Mutations in a minibinder against an Actinomycetospora DUF3846 protein

The target is a DUF3846 domain-containing protein from Actinomycetospora.

Target sequence: MVHPLIARPDYLTALWLPAEGGVTTVRLSLDADQRGDELAALVGGLLDVVRLDEHTDMWINDLGVWGWREPNVMATRVAGAHGMDLQPYHGPVVLTGGADARGDTVGLDDTTATMLASVAFYGATEGPIRPDEIDGHRFYEFDARRYRHGA

Starting binder sequence: SIHLLLLIIIPDDKGNQIIIVITEDDKGMNVNVFEIKDGVMKEIVEVRNDQGDSDASILKKAIQGLKDYNEKESKIRVAIKLLKRELKELQ

All structures and binding effects described here are predictions from computer-generated interfaces, not measurements.

Step 1 makes L4I, L6D and L7A in the binder's first strand. L4 packs against target Y122 and A144, L6 lies against target E141 and D143, and L7 forms a backbone hydrogen bond with target F142. The variant ranks lower than the starting design and has no reliable pose. An aspartate beside two acidic target residues is a plausible cause, although the mutations are not tested separately.

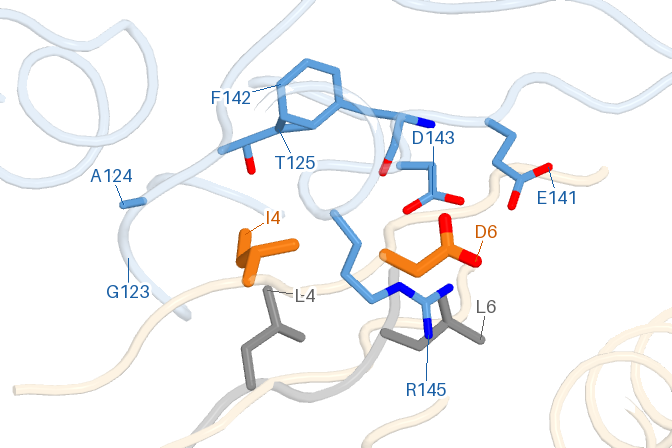
L6D and L4I near target E141, F142 and D143, with old side chains gray, new ones orange and target residues blue. The close-ups each come from a single predicted structure, whose polar contacts are dashed; the description keeps to bonds found in a majority of the models.

Step 2 applies I8A, F34Y and K75R to the starting design. I8, in the first strand, rests on target F139 and E141. F34, in the third strand, has no steady partner, and K75, in the second helix, only grazes target H137. This variant scores below the start, and its placement is uncertain. Alanine may leave too little side chain to cover the target's F139 ring.

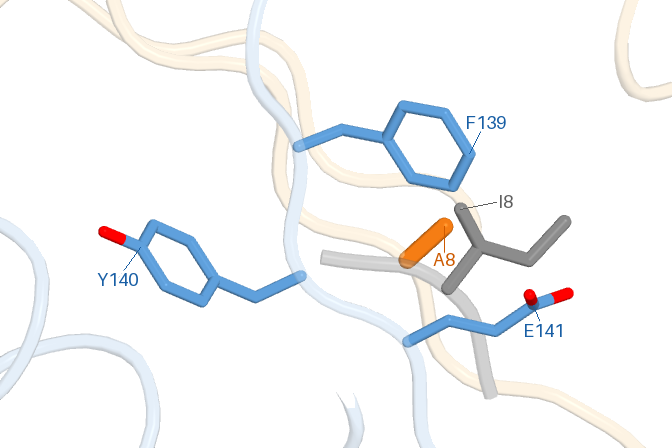
I8A with target F139, Y140 and E141.

Step 3 combines L6V, P11Q and R85K. Binder L6 contacts target E141 and D143, P11 sits against target Y140, and R85, in the second helix, forms a salt bridge with target E141. The combination ranks lower, without a dependable pose. Lysine keeps the positive charge, so suspicion falls more on the shorter valine or the loss of proline's ring against the tyrosine.

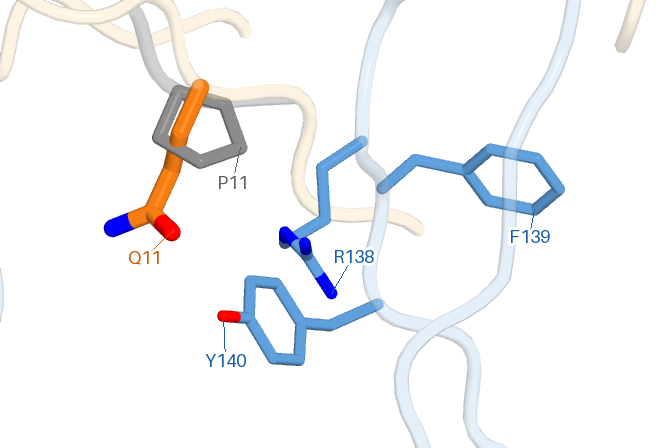
P11Q, laid onto the earlier pose, with target R138, F139 and Y140.

Step 4 tests I10W, F34Y and S74N. I10 packs against target F139 from the first strand, F34 has no steady contact, and S74 hydrogen-bonds to target H137 from the second helix. The starting design again ranks higher and remains the working design. The variant cannot be placed with confidence; tryptophan may crowd the strand, or asparagine may miss the serine's hydrogen bond.

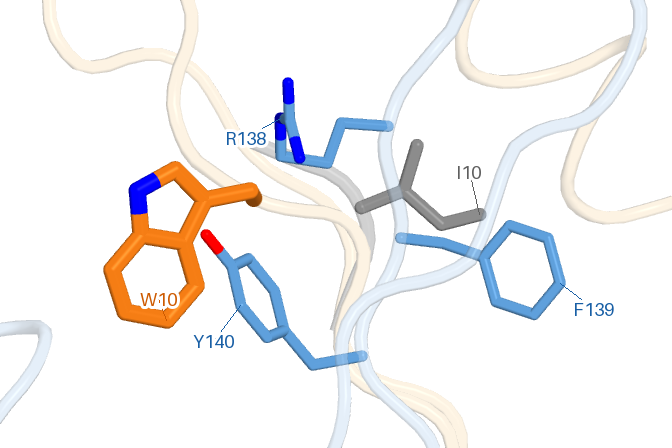
I10W, laid onto the earlier pose, with target R138, F139 and Y140.

Step 5 introduces Q17N, E43L and E86D. Q17, in the second strand, brushes target T111, and E43, in the fourth, has no steady partner. E86, in the second helix, forms a salt bridge with target R145 but also lies near the like-charged target E141. The variant scores far above the working design and replaces it.

The pose shifts. N17 hydrogen-bonds to the backbone of target A81, L43 packs against target T111, and D86 keeps its salt bridge without the close approach to E141. Binder L4, V21 and N32 gain packing on target S118, M115 and T111, respectively, while binder I10 loses its packing on F139. Broader coverage of the target helix and less charge repulsion could both contribute, and no single mutation can be credited.

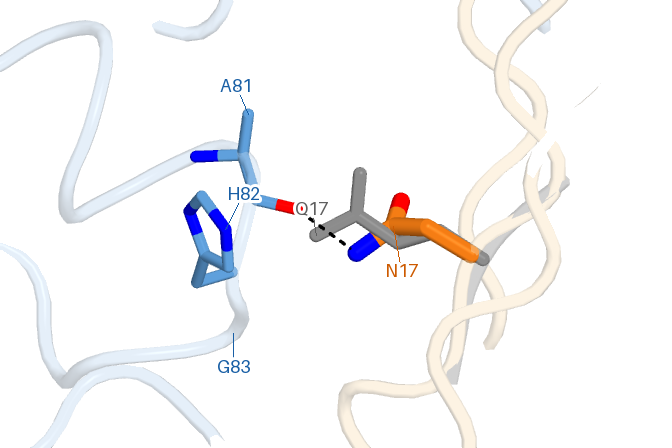
Q17N with target A81, H82 and G83, with the old binder laid onto the new pose.

Step 6 makes L7R, I9K and D12E in the first strand. In the shifted pose, L7 packs against target S118, V119 and Y122, and I9 against target G123 and T125. Their backbones pair with target F142 and Y140, respectively, while D12 has no steady contact. The result ranks far lower, and no convincing pose emerges. Long, charged side chains probably suit this largely nonpolar patch poorly.

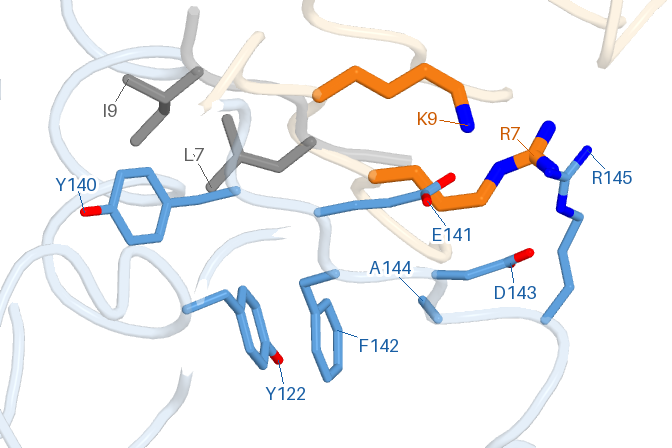
L7R and I9K, laid onto the earlier pose, with target Y122, Y140 and F142.

Step 7 brings together L7Q, N17Q and E24T. Binder L7 lies against the target helix at S118, V119 and Y122, N17 bonds to the target's A81 backbone, and E24, in the second strand, has no steady partner in this model. The variant falls far below the working design, with an unresolved pose. Glutamine may be too polar at position 7 and too long to preserve the hydrogen bond at 17.

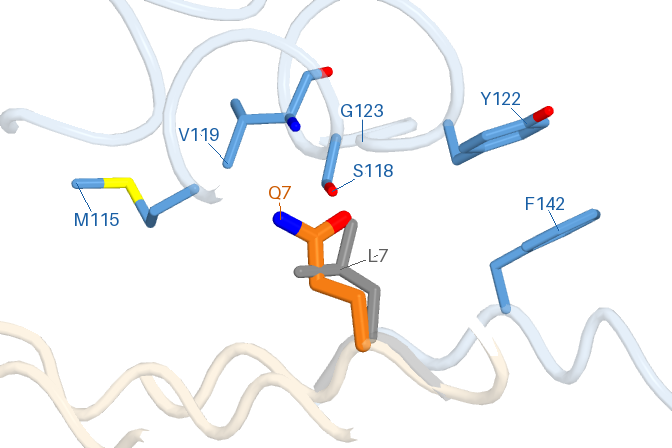
L7Q, laid onto the earlier pose, with target S118, V119 and Y122.

Step 8 changes the second helix with V78A, R85Q and E89K. V78 packs against target I134 and H137, R85 forms a salt bridge with target E141, and E89 has no steady contact. The variant ranks higher and becomes the working design.

A78 retains only the H137 contact, and binder K75 now packs against that histidine too. Q85 just reaches target I134, and K89 lightly touches target E141 and D143. The smaller alanine may let the helix settle, and lysine may suit the acidic patch better than glutamate. The salt bridge from position 85 is evidently dispensable in this combination.

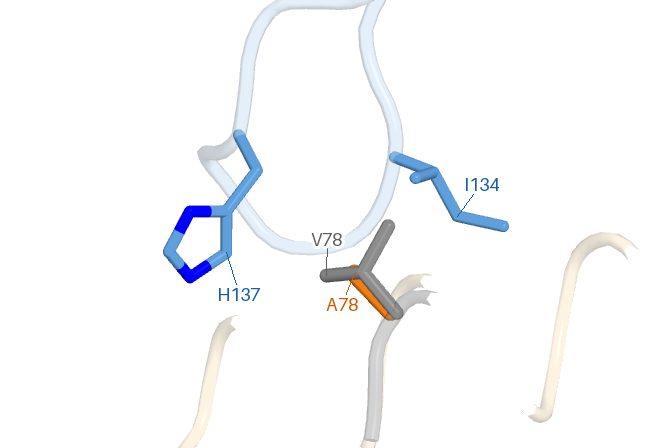
V78A with target I134 and H137.

Step 9 tries L7W, G39N and A78R. Binder L7 contacts target S118, V119 and Y122, the loop residue G39 forms a backbone hydrogen bond with target E54, and A78 rests on target H137. These mutations score far below the working design and yield no trustworthy pose. Each adds bulk at an existing contact, so crowding is a reasonable inference.

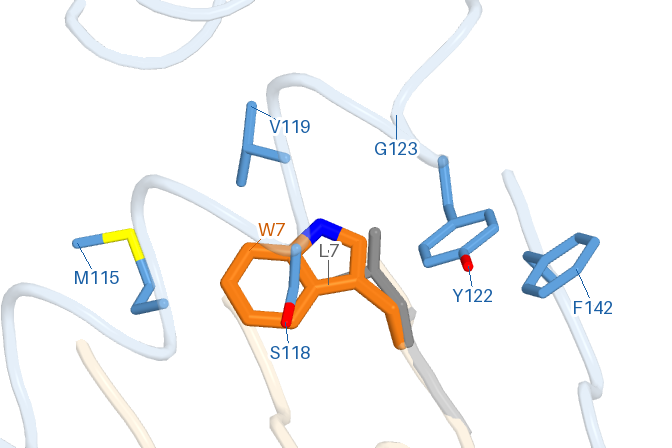
L7W, laid onto the earlier pose, with target M115, V119 and Y122.

Step 10 consists of I10M, G39A and A78V. Binder I10 only skims target H137, R138 and F139, G39 bonds to the target's E54 backbone, and A78 packs against target H137. The variant ranks far lower.

M10 packs against target H137 and F139, V78 regains target I134, and binder I9 picks up target V119. However, A39 loses the hydrogen bond and only grazes target D53 and E54. Binder F34 also loses target T112, and binder K81 no longer packs against target I134 and D135. The loop may need a backbone shape that glycine adopts most easily, and the added packing apparently does not offset the losses.

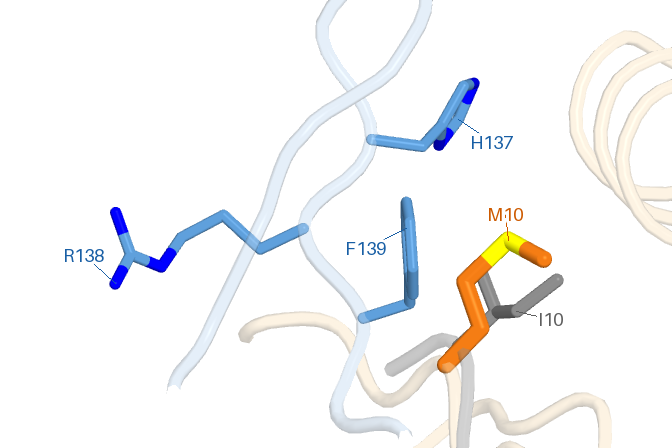
I10M with target H137, R138 and F139.

Step 11 makes L7G, P11L and Q85Y. Binder L7 packs against the target helix and pairs with target F142, P11 lies on target Y140, and Q85 has slight contact with target I134. The working design scores far above this variant, whose position on the target is uncertain. Glycine removes the leucine's packing and probably loosens the strand, though the other mutations may add to the effect.

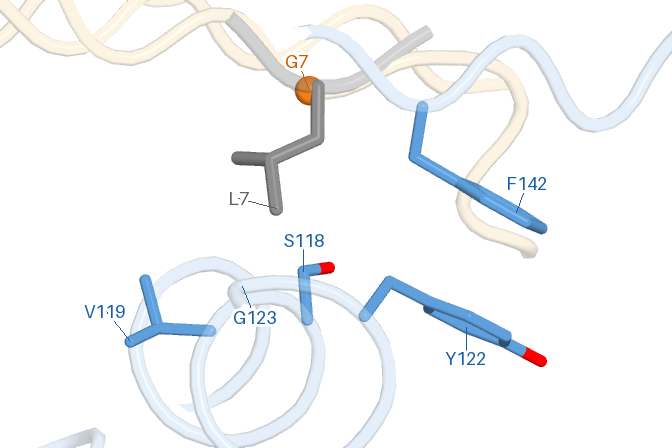
L7G, laid onto the earlier pose, with target S118, V119, Y122 and F142.

Step 12 is the single mutation K61E, at a site in the binder's first helix with no steady target contact. It ranks higher and is carried forward. E61 has no steady contact either, so the interface does not explain the gain. An effect on the binder's own fold or overall charge is possible.

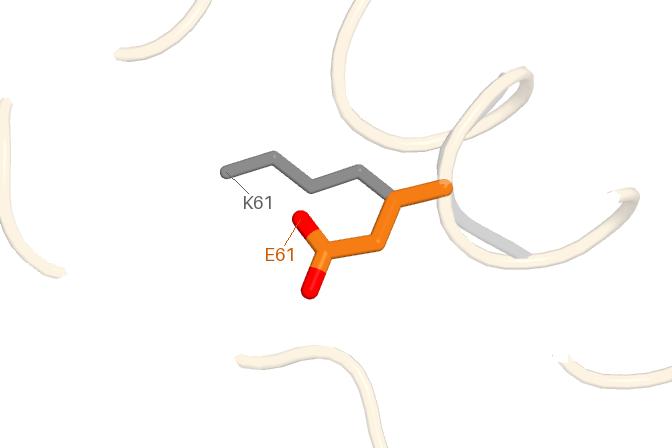
K61E, with no target residue close enough to be drawn.

Step 13 combines I9V, N17I and I36Y. Binder I9 packs against target G123 and pairs with target Y140, N17 bonds to the target's A81 backbone, and I36, in the third strand, rests on target H82. The variant scores far below the working design and lacks a credible pose. Isoleucine cannot make a side-chain hydrogen bond at 17, and tyrosine may be too large beside the histidine.

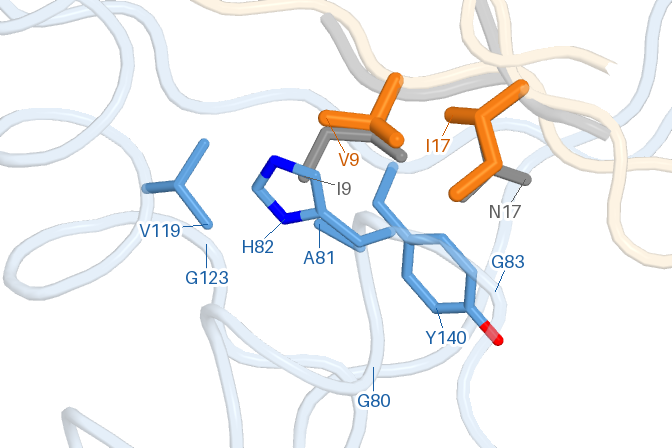
I9V and N17I, laid onto the earlier pose, with target A81, H82, G123 and Y140.

Step 14 applies I8R, N17V and F34L. Binder I8 contacts target F139 and E141, N17 bonds to target A81, and F34 now covers target T111, T112 and M115. The ranking drops far below that of the working design, and the pose is unreliable. Any attraction between arginine and E141 seems insufficient to compensate for losing the isoleucine's fit, the asparagine's amide and the aromatic ring.

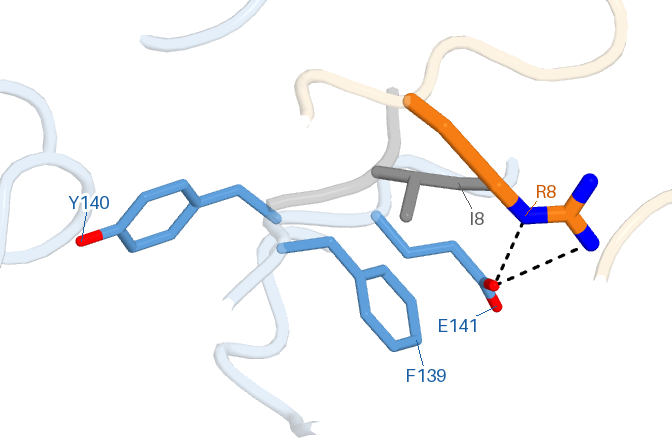
I8R with target F139, Y140 and E141.

Step 15 shortens first-strand side chains with L4A, I8V and I9V. L4 packs against target S118, Y122 and F142, I8 against target F139 and E141, and I9 against target G123. This variant ranks far lower and cannot be positioned reliably. All the replacements remain nonpolar, which suggests that side-chain volume matters along this strand.

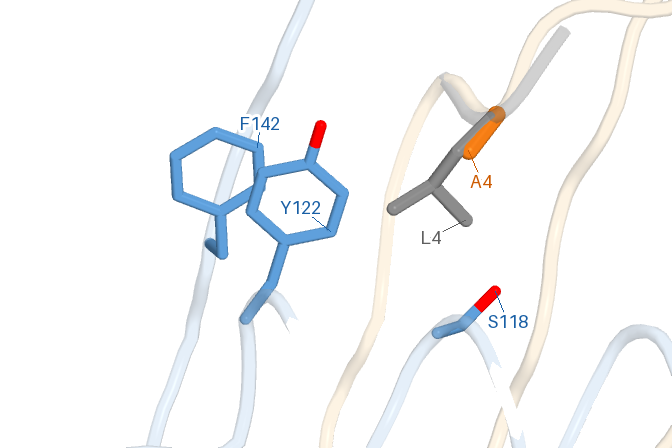
L4A, laid onto the earlier pose, with target S118, Y122 and F142.

Step 16 tests K81Y alone. K81, in the binder's second helix, packs against target I134 and D135 and forms a salt bridge with D135. The variant scores below the working design. Y81 keeps the I134 contact but loses both interactions with D135, so the lysine's charge and flexible reach probably account for the difference.

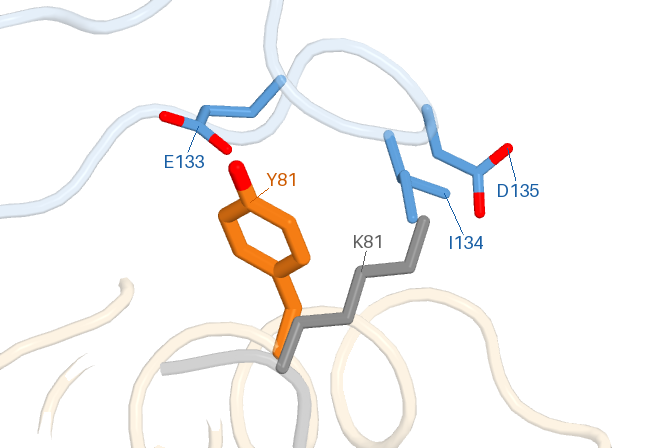
K81Y with target E133, I134 and D135.

The best design overall is the one from step 12. It carries Q17N, E43L, K61E, V78A, R85Q, D86 in place of E86, and E89K, ranks far higher than the start, and has a confidently predicted interface.

Final binder sequence: SIHLLLLIIIPDDKGNNIIIVITEDDKGMNVNVFEIKDGVMKLIVEVRNDQGDSDASILKEAIQGLKDYNEKESKIRAAIKLLKQDLKKLQ

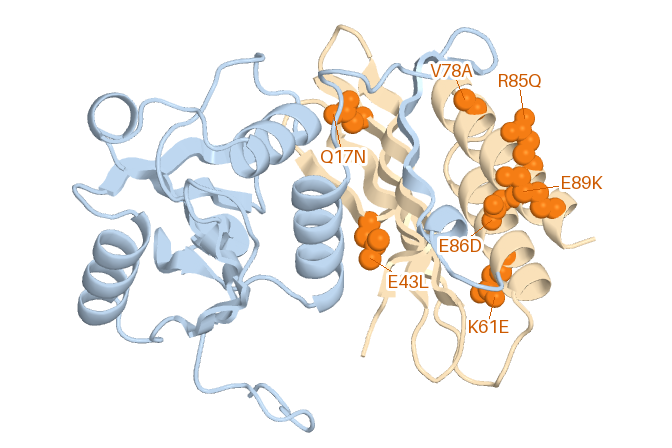
The final complex, with the target pale blue, the binder pale orange and the side chains that differ from the start as orange spheres.

The predictions favor a binder whose first strand pairs, through the backbones of L5, L7 and I9, with target A144, F142 and Y140. Medium-sized nonpolar side chains suit this strand: binder L4, L7 and I9 cover the target surface from S118 to G123, L6 and I8 lie over target F139, E141 and D143, and P11 meets target Y140. Variants that shrink these residues, add charge to them or put tryptophan at 7 all rank lower, although each carries other mutations too.

Across the rest of the sheet, the favored design places binder I19, V21, F34 and L43 against the target helix from T111 to V119, and I36 against target H82. It keeps asparagine at 17 for the hydrogen bond to target A81 and glycine at 39 for the one to target E54. Longer or nonpolar residues at 17, and added side chains at 39, appear only in lower-ranking variants.

In the second helix, the predictions favor serine at 74 and a small residue at 78 beside target H137, with L82 on target I134 and F139. They also favor lysine at 81 opposite target D135, the only contact preference isolated by a single mutation, and aspartate at 86 opposite target R145. Acidic side chains close to target E141 and D143 appear best avoided, as does extra bulk where the binder already fits closely.